Designing a minibinder against a DUF488 family protein

The binder covers a largely loop-built surface of a DUF488 family protein from Bacillota, where nonpolar side chains lie among charged ones and neighboring helices add arginine and lysine. The binder has 67 residues and meets this surface with two helices. All structures and binding effects here are computed estimates that experiments would have to confirm.

Target sequence: MVYTSRYSNPELRTGKYTAVRISLGTPRWNIGYSLDAEMPDLMPFGLLHKFELYEDFERAYFARLDQKGVKRILSQLQRFEGMGKDVVLLCYEDIRKGPDDWCHRRTFADWWQQRTGEVIPELFDPTPDPAKPRQAPSKRSLETPPTTSPIEQLALF

Starting binder: NKIKLLKKLKHIAYQIYDTSKLAIKYINIMKDKGKPTKDELERLGEIMEEIGILFIIFVKTLKKIMQ

The predicted pose of the binder on its target:
């Protein structure tokens, strides 16, 4: 099974998944697990900072994926699944914040569904939803390490 | 304002470093195989294009600090 997720999702620390980087950079904080591989064919080389509108990015990213083709990408995903665990394709953004916080990991999933009919779901993230008020904790959350650093936000651009 | 721009410069430098390491990794893979495939060369070209874009963004950000 293949999923997408952000690096800070605590499910990645369970050891249940093969962690695959598809972001342009690597995390600059302690994520609490090792990255098992990277998949450069899904990285948005030369595209991520080029466009003001998501639709223009999506069009260019889709065209690049079409040039690579489904067969080439499937072969790589099957190789990662062959490592014996479910695969998670990783980048930075918490997409739950809203449409302005989009990430190419979901753009890839959209392309995959349109070309193959198969769904690559976003991995369940048990952290509090950033678009909703937190439950009233005492002093601070006991769930996860401290909040995402400014470095993580800048790495998306 | 200048502190934010300096942090941005640092992050761009880290991205250049990470992307350069990726380029070296894939050059070594092709060297170890003896003959690169078309797909491997295209992938390397994309990686090198990103490094060029990162340099441009770095220079633009530096110019903002100098103003």
């Amino acid at each position: 099974m293949v999923y997408t997720s952000r690096y800070s999702n605590p499910e990645l620390r369970t050891g249940k998944y093969t962690a695959v980087r598809i972001s342009l950079g690597t995390p600059r904080w302690n994520i609490g697990y090792s990255l098992d591989a990277e998949m450069p064919d899904l990285m948005p080389f030369g595209l991520l900072h080029k466009f003001e509108l998501y639709e223009d990015f999506e069009r260019a990213y889709f065209a690049r994926l079409d040039q690579k083709g489904v067969k080439r990408i499937l072969s790589q995903l099957q190789r990662f699944e062959g490592m014996g665990k479910d695969v998670v394709l990783l980048c930075y953004e918490d997409i739950r914040k809203g449409p302005d916080d989009w990430c190419h990991r979901r753009t890839f999933a959209d392309w995959w569904q349109q070309r193959t009919g198969e769904v690559i779901p976003e991995l369940f993230d048990p952290t509090p939803d950033p678009a909703k008020p937190r439950q009233a904790p005492s002093k601070r959350s006991l769930e996860t390490p401290p909040t995402t650093s400014p470095i993580e936000q800048l790495a998306l651009f | 304002n200048k502190i934010k721009l300096l942090k941005k410069l640092k992050h761009i430098a880290y991205q250049i470093y990470d992307t350069s390491k990726l380029a070296i990794k894939y050059i070594n893979i092709m060297k170890d195989k003896g003959k690169p495939t078309k797909d491997e060369l295209e992938r390397l070209g994309e990686i090198m294009e990103e490094i060029g874009i990162l340099f441009i963004i770095f220079v633009k950000t530096l110019k903002k600090i100098m103003q």

Every mutation is in the binder, and each variant is made from the best design so far and compared with it.

1. Binder T19, in helix 1, grazes target L24 and F45. How does T19W compare in predicted affinity? Prediction: It matches the starting design closely and is not kept. The tryptophan rests against both residues, but the binder shifts and loses contacts with target G25, R28 and the T26 backbone, which may cancel the gain.

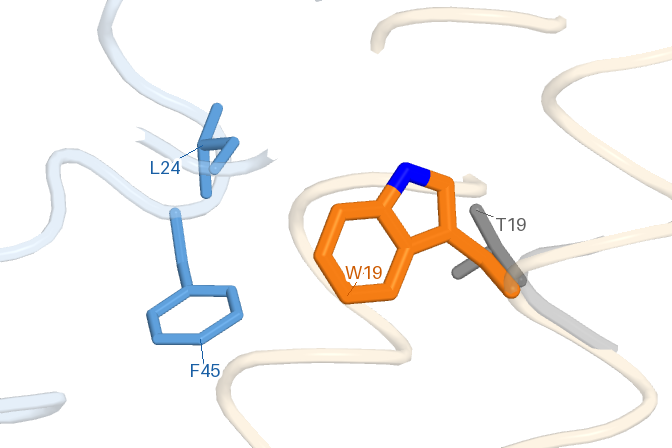
T19W, with the old binder laid onto the new pose, the old side chain gray, the new one orange, and target L24 and F45 blue. Throughout, dashed lines are the polar contacts of just the one model drawn; a bond that most other predictions lack is treated as absent in the text.

2. In helix 2, binder R43 touches target P40 and pairs with D41 near R72, while binder I57 touches target H49. After R43F+I57L, is the binder expected to attach better? Prediction: No, less well. The model finds no reliable placement, and neither mutation can be blamed alone.

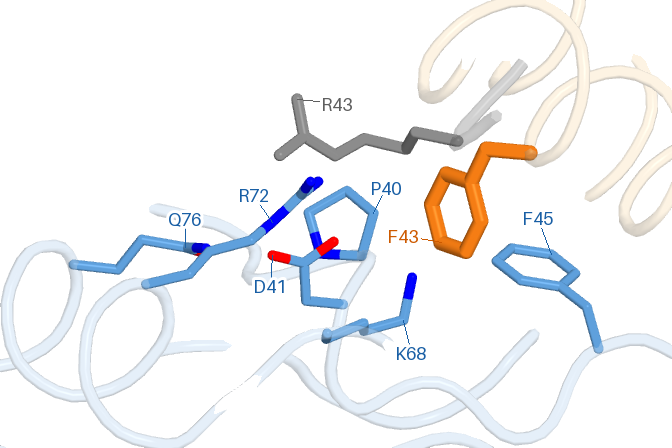
R43F near target P40, D41 and R72.

3. Binder D18, in helix 1, lies against target G25 and T26, hydrogen-bonds to T26, including its backbone, and forms a salt bridge with R28. Is D18Q an improvement in modelled binding? Prediction: No, a large step backward. The pose is uncertain, but a longer, neutral amide probably cannot sustain this polar network.

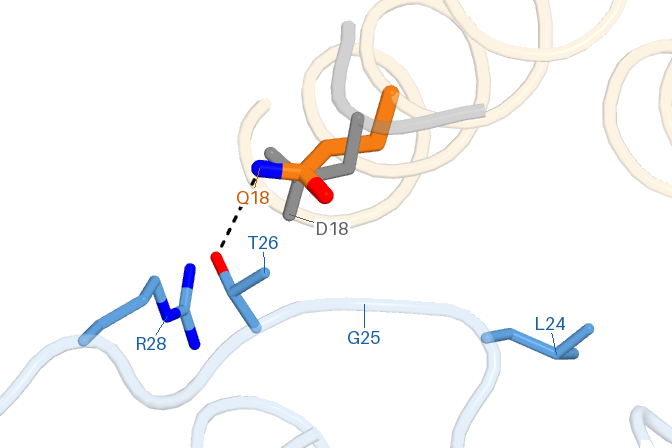
D18Q beside target G25, T26 and R28.

4. Binder E46, in helix 2, touches target F45 and forms salt bridges with R64 and K68. With E46Q, would the modelled complex be more or less stable? Prediction: Less stable. No dependable structure emerges, but glutamine is about the same size, which points to the lost charge.

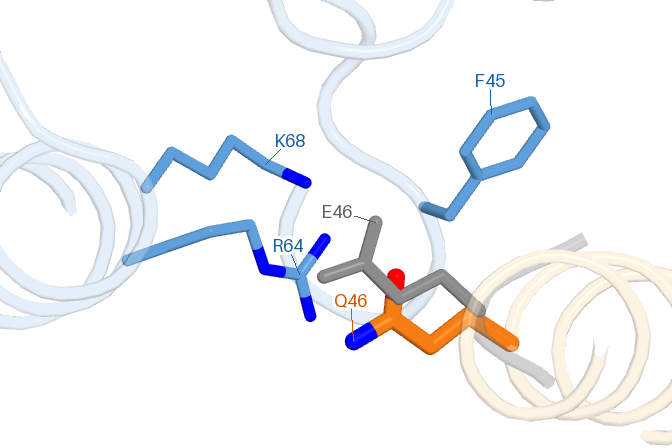
E46Q beside target F45, R64 and K68.

5. Binder K25, in helix 1, pairs with target E38. Binder E50, in helix 2, touches target L24 and F45 and hydrogen-bonds to the G46 backbone. How does K25M+E50M compare in computed affinity? Prediction: It falls far short. The placement is unresolved. Methionine can replace neither polar interaction, and either loss could be responsible.

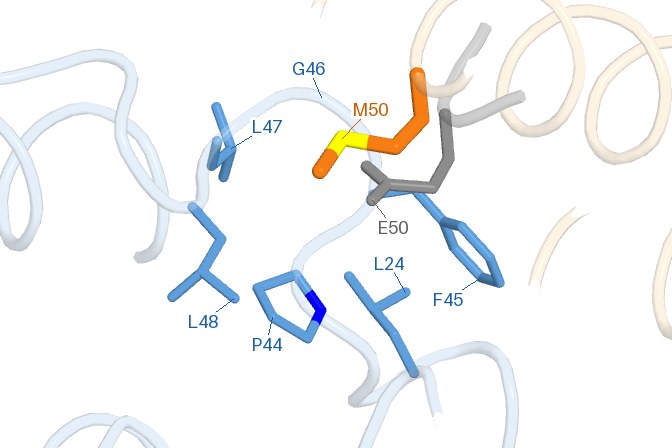
E50M near target L24, F45 and G46.

6. Binder D18 holds target T26 and R28. After D18T, is the binder predicted to attach better? Prediction: No, far less well. No trustworthy pose results. Threonine can hydrogen-bond, but its branched, uncharged side chain is probably a poor substitute for a carboxylate.

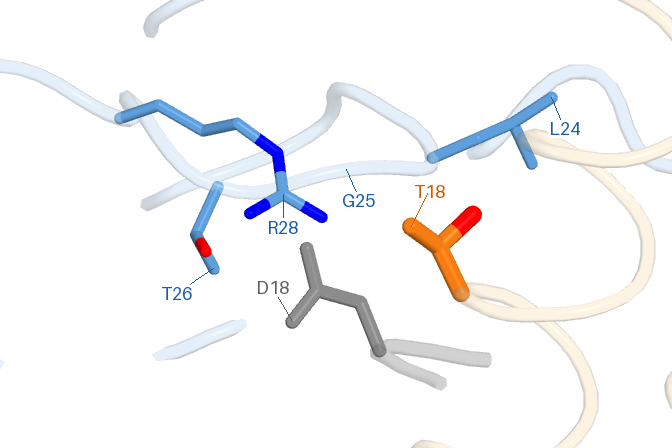
D18T beside target G25, T26 and R28.

7. Binder K8, in helix 1, has no lasting target contact, and binder E49, in helix 2, only brushes target R64. Does K8R+E49K improve modelled binding? Prediction: No, it is on par and is not kept. Neither new side chain engages the target consistently, which may explain the tolerance despite some altered packing elsewhere.

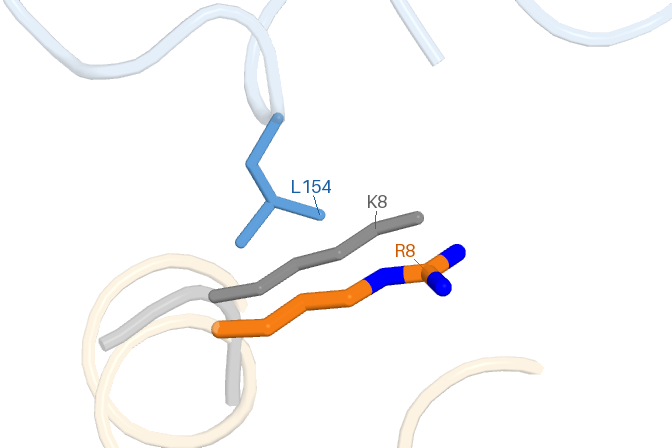
K8R with target L154.

8. Binder E46 touches target F45 and bridges R64 and K68. Would E46D make the computed complex more or less stable? Prediction: About equally stable, so glutamate stays. The shorter aspartate loses target R64 but retains F45 and K68. Together with E46Q, this suggests that charge matters more than reach here.

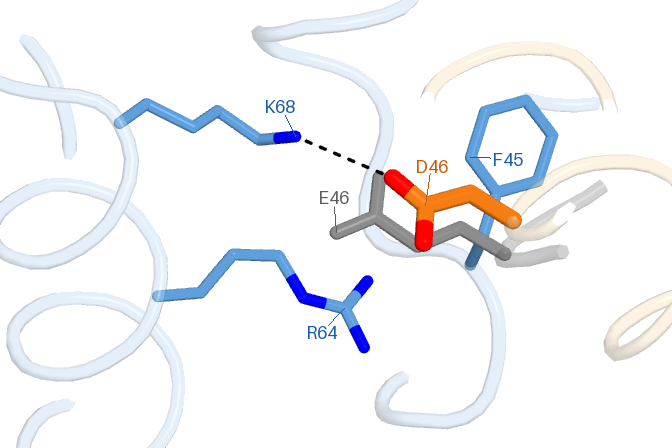
E46D beside target F45, R64 and K68.

9. Binder D18 makes polar contacts with target T26 and R28. Where does D18L stand in predicted affinity? Prediction: Far below the best design so far. The complex cannot be modelled reliably. Leucine branches like aspartate but is nonpolar, so it likely leaves the loop's polar groups without a partner.

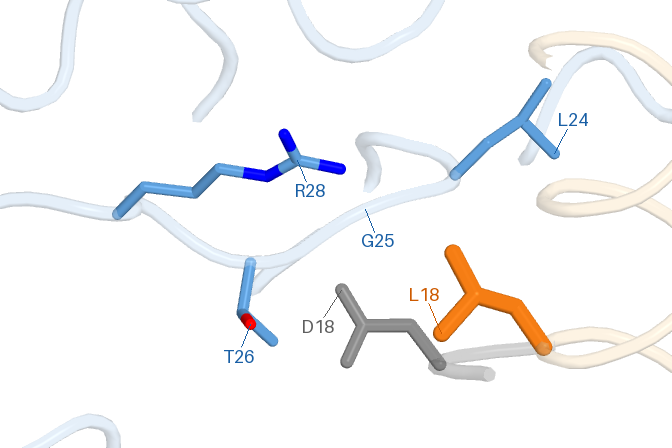
D18L beside target G25, T26 and R28.

10. Binder Y14, in helix 1, leans on target R28. After Y14D, is attachment expected to be better? Prediction: Yes, and Y14D is carried forward. The aspartate still touches target R28 and adds a salt bridge and a backbone hydrogen bond with it, while binder Y26 gains a hydrogen bond to target E38. Charge pairing seems to suit this arginine better than an aromatic ring does.

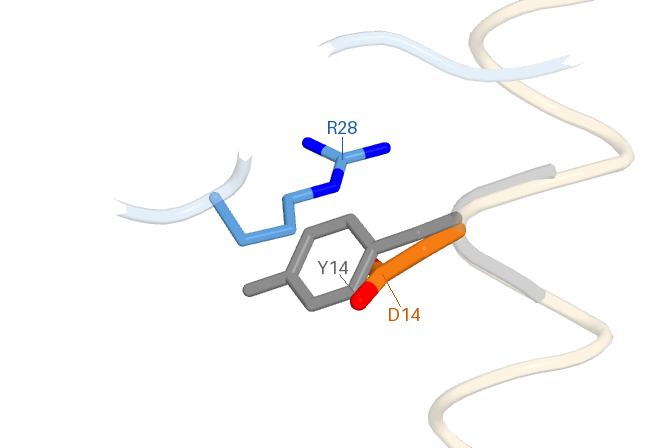
Y14D beside target R28.

11. Binder D18 sits against target G25, T26 and R28. Is D18S an improvement in computed binding? Prediction: No, a major setback. The pose is unreliable. Serine is short and neutral, and the nearby charge of binder D14 apparently cannot compensate.

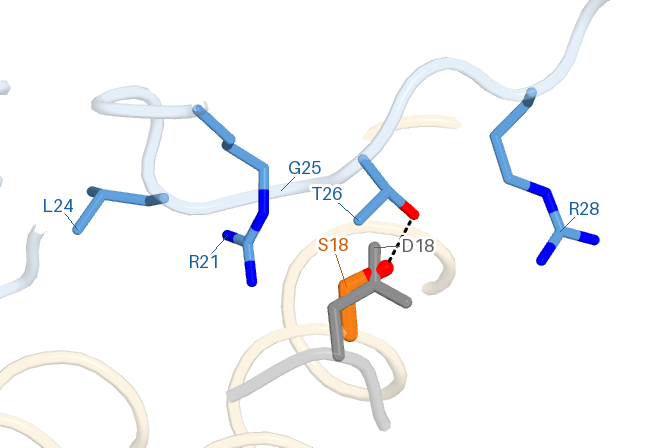
D18S near target R21, T26 and R28.

12. Binder D18 engages target T26 and R28, while binder Y26, also in helix 1, touches target P40 and hydrogen-bonds to E38. With D18E+Y26F, would the modelled complex be more or less stable? Prediction: Much less stable. No clear pose emerges. Glutamate keeps the charge but may be too long for the loop, although losing the tyrosine hydroxyl could also contribute.

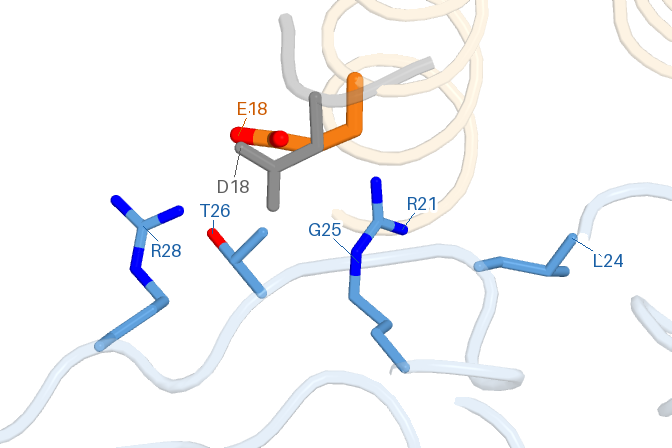
D18E near target R21, T26 and R28.

13. Binder Y17, in helix 1, has no regular target contact, and binder R43 pairs with target D41 close to the positive R72. How does Y17E+R43I compare in predicted affinity? Prediction: It outperforms the best design so far, and both mutations are kept. Binder E17 forms a salt bridge with target R28, and binder I43 skims target P40, D41 and R72, while binder Y26 loses its hydrogen bond. Added attraction, reduced repulsion or both could explain the gain.

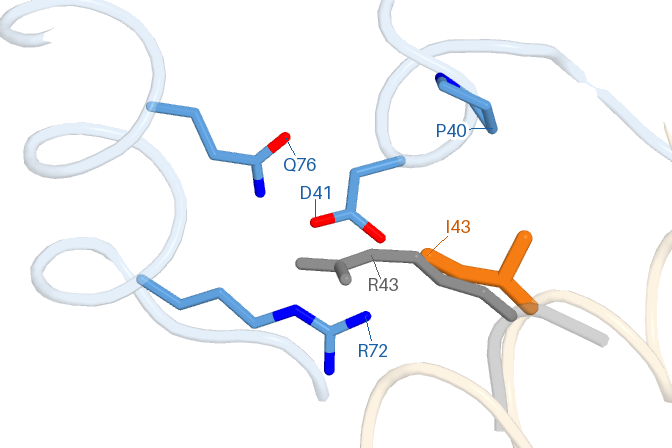
R43I near target P40, D41 and R72.

14. Binder E42, in helix 2, forms a salt bridge with target R72. After E42R, does the modelled binder attach better? Prediction: No, less well. The pose moves, and the arginine lies against target Q67 instead. Giving up an attraction to this positive patch is the likely cost.

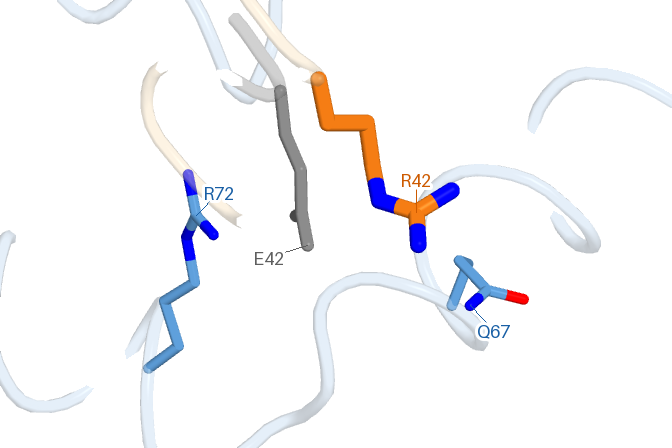
E42R with target Q67 and R72.

15. Binder N1, in the loop that starts the chain, makes no persistent target contact. Does N1S improve predicted binding? Prediction: No, it is on par and is not kept. Serine finds no partner either, presumably because it lies away from the interface.

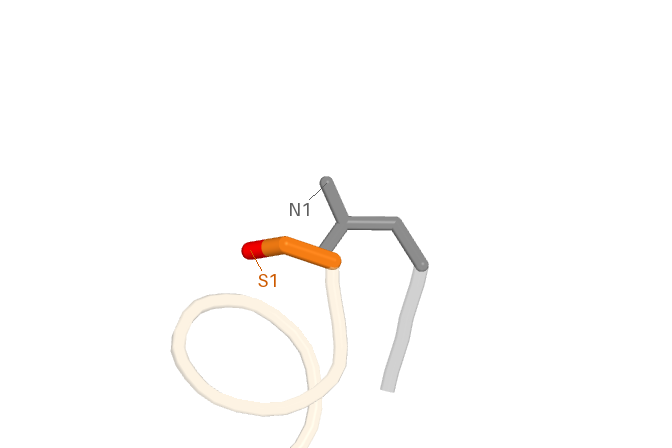
N1S, with no target residue close enough to draw.

16. Binder E50 touches target L24 and F45 and hydrogen-bonds to H49 and the G46 backbone. Would E50F make the computed complex more or less stable? Prediction: Less stable. The ring contacts target L24, F45, G46 and F157, and the shifted binder gains contacts with the target's C-terminal end. However, the glutamate's hydrogen bonds vanish, and binder E46 loses target F45 and R64. These losses probably outweigh the added packing.

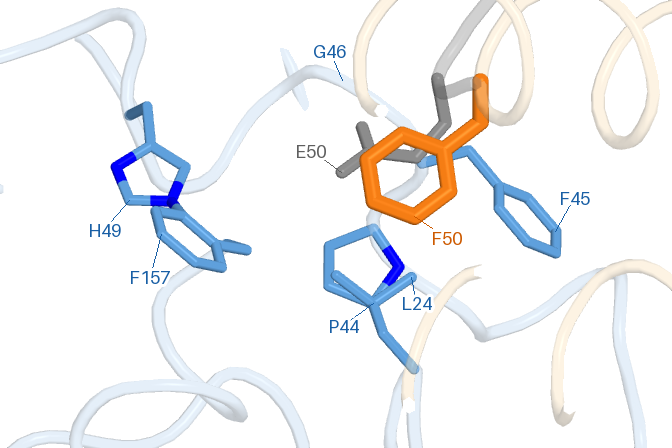
E50F among target L24, F45, G46, H49 and F157.

17. Binder D39 and E42, in helix 2, both form salt bridges with target R72. How does D39R+E42V compare in expected affinity? Prediction: It falls far short. Binder R39 pairs with target D41 and hydrogen-bonds to Q76 but presses its positive charge against R72, while binder V42 has no regular partner. Stripping these acids from target R72 likely hurts, though each mutation's share is unknown.

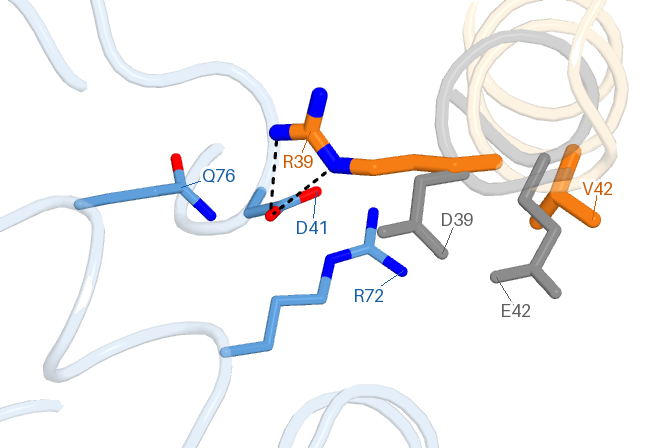
D39R+E42V with target D41, R72 and Q76.

18. Binder Q15, in helix 1, makes only glancing contact with target H49, L142 and E143. After Q15L, is the binder predicted to attach better? Prediction: Yes, and Q15L is kept. The leucine nestles against target L24 and L154, so hydrophobic packing probably accounts for the gain.

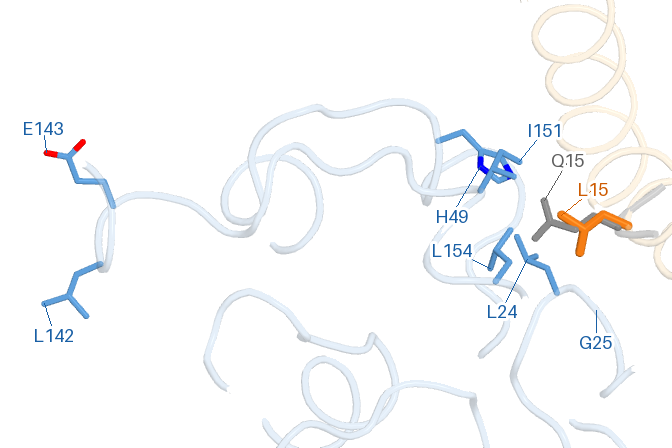
Q15L among target L24, H49, L142, E143 and L154.

The best design overall carries Y14D+Q15L+Y17E+R43I. It is predicted to bind far better than the start, and its interface is modelled with confidence.

Final binder: NKIKLLKKLKHIADLIEDTSKLAIKYINIMKDKGKPTKDELEILGEIMEEIGILFIIFVKTLKKIMQ

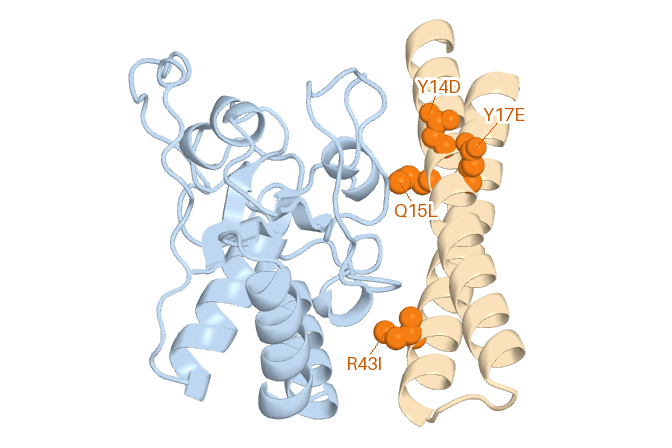
The whole final complex, with the target pale blue, the binder pale orange and the side chains that differ from the start as orange spheres.

What does this target want from a binder? The predictions favor acidic side chains facing its positive residues. On binder helix 1, D14, E17 and D18 gather around target R28, and every variant that replaces D18 fares far worse. On helix 2, binder D39 and E42 pair with target R72, while binder position 46 accepts either aspartate or glutamate near target K68.

The favored design also has nonpolar contacts, with binder L15 against target L24 and L154, and binder I43 against target P40, although R43I is never tested alone. Binder L22 and I47 cover target F45, and binder I53 and I57 meet target H49, but no variant isolates their contributions. The predictions also support keeping binder E50 for its hydrogen bond to the target backbone and, less certainly, binder K25 opposite target E38. They argue against placing positive charges near target R72, neutralizing the acids at binder positions 18 and 46, and trading hydrogen bonds for hydrophobic bulk.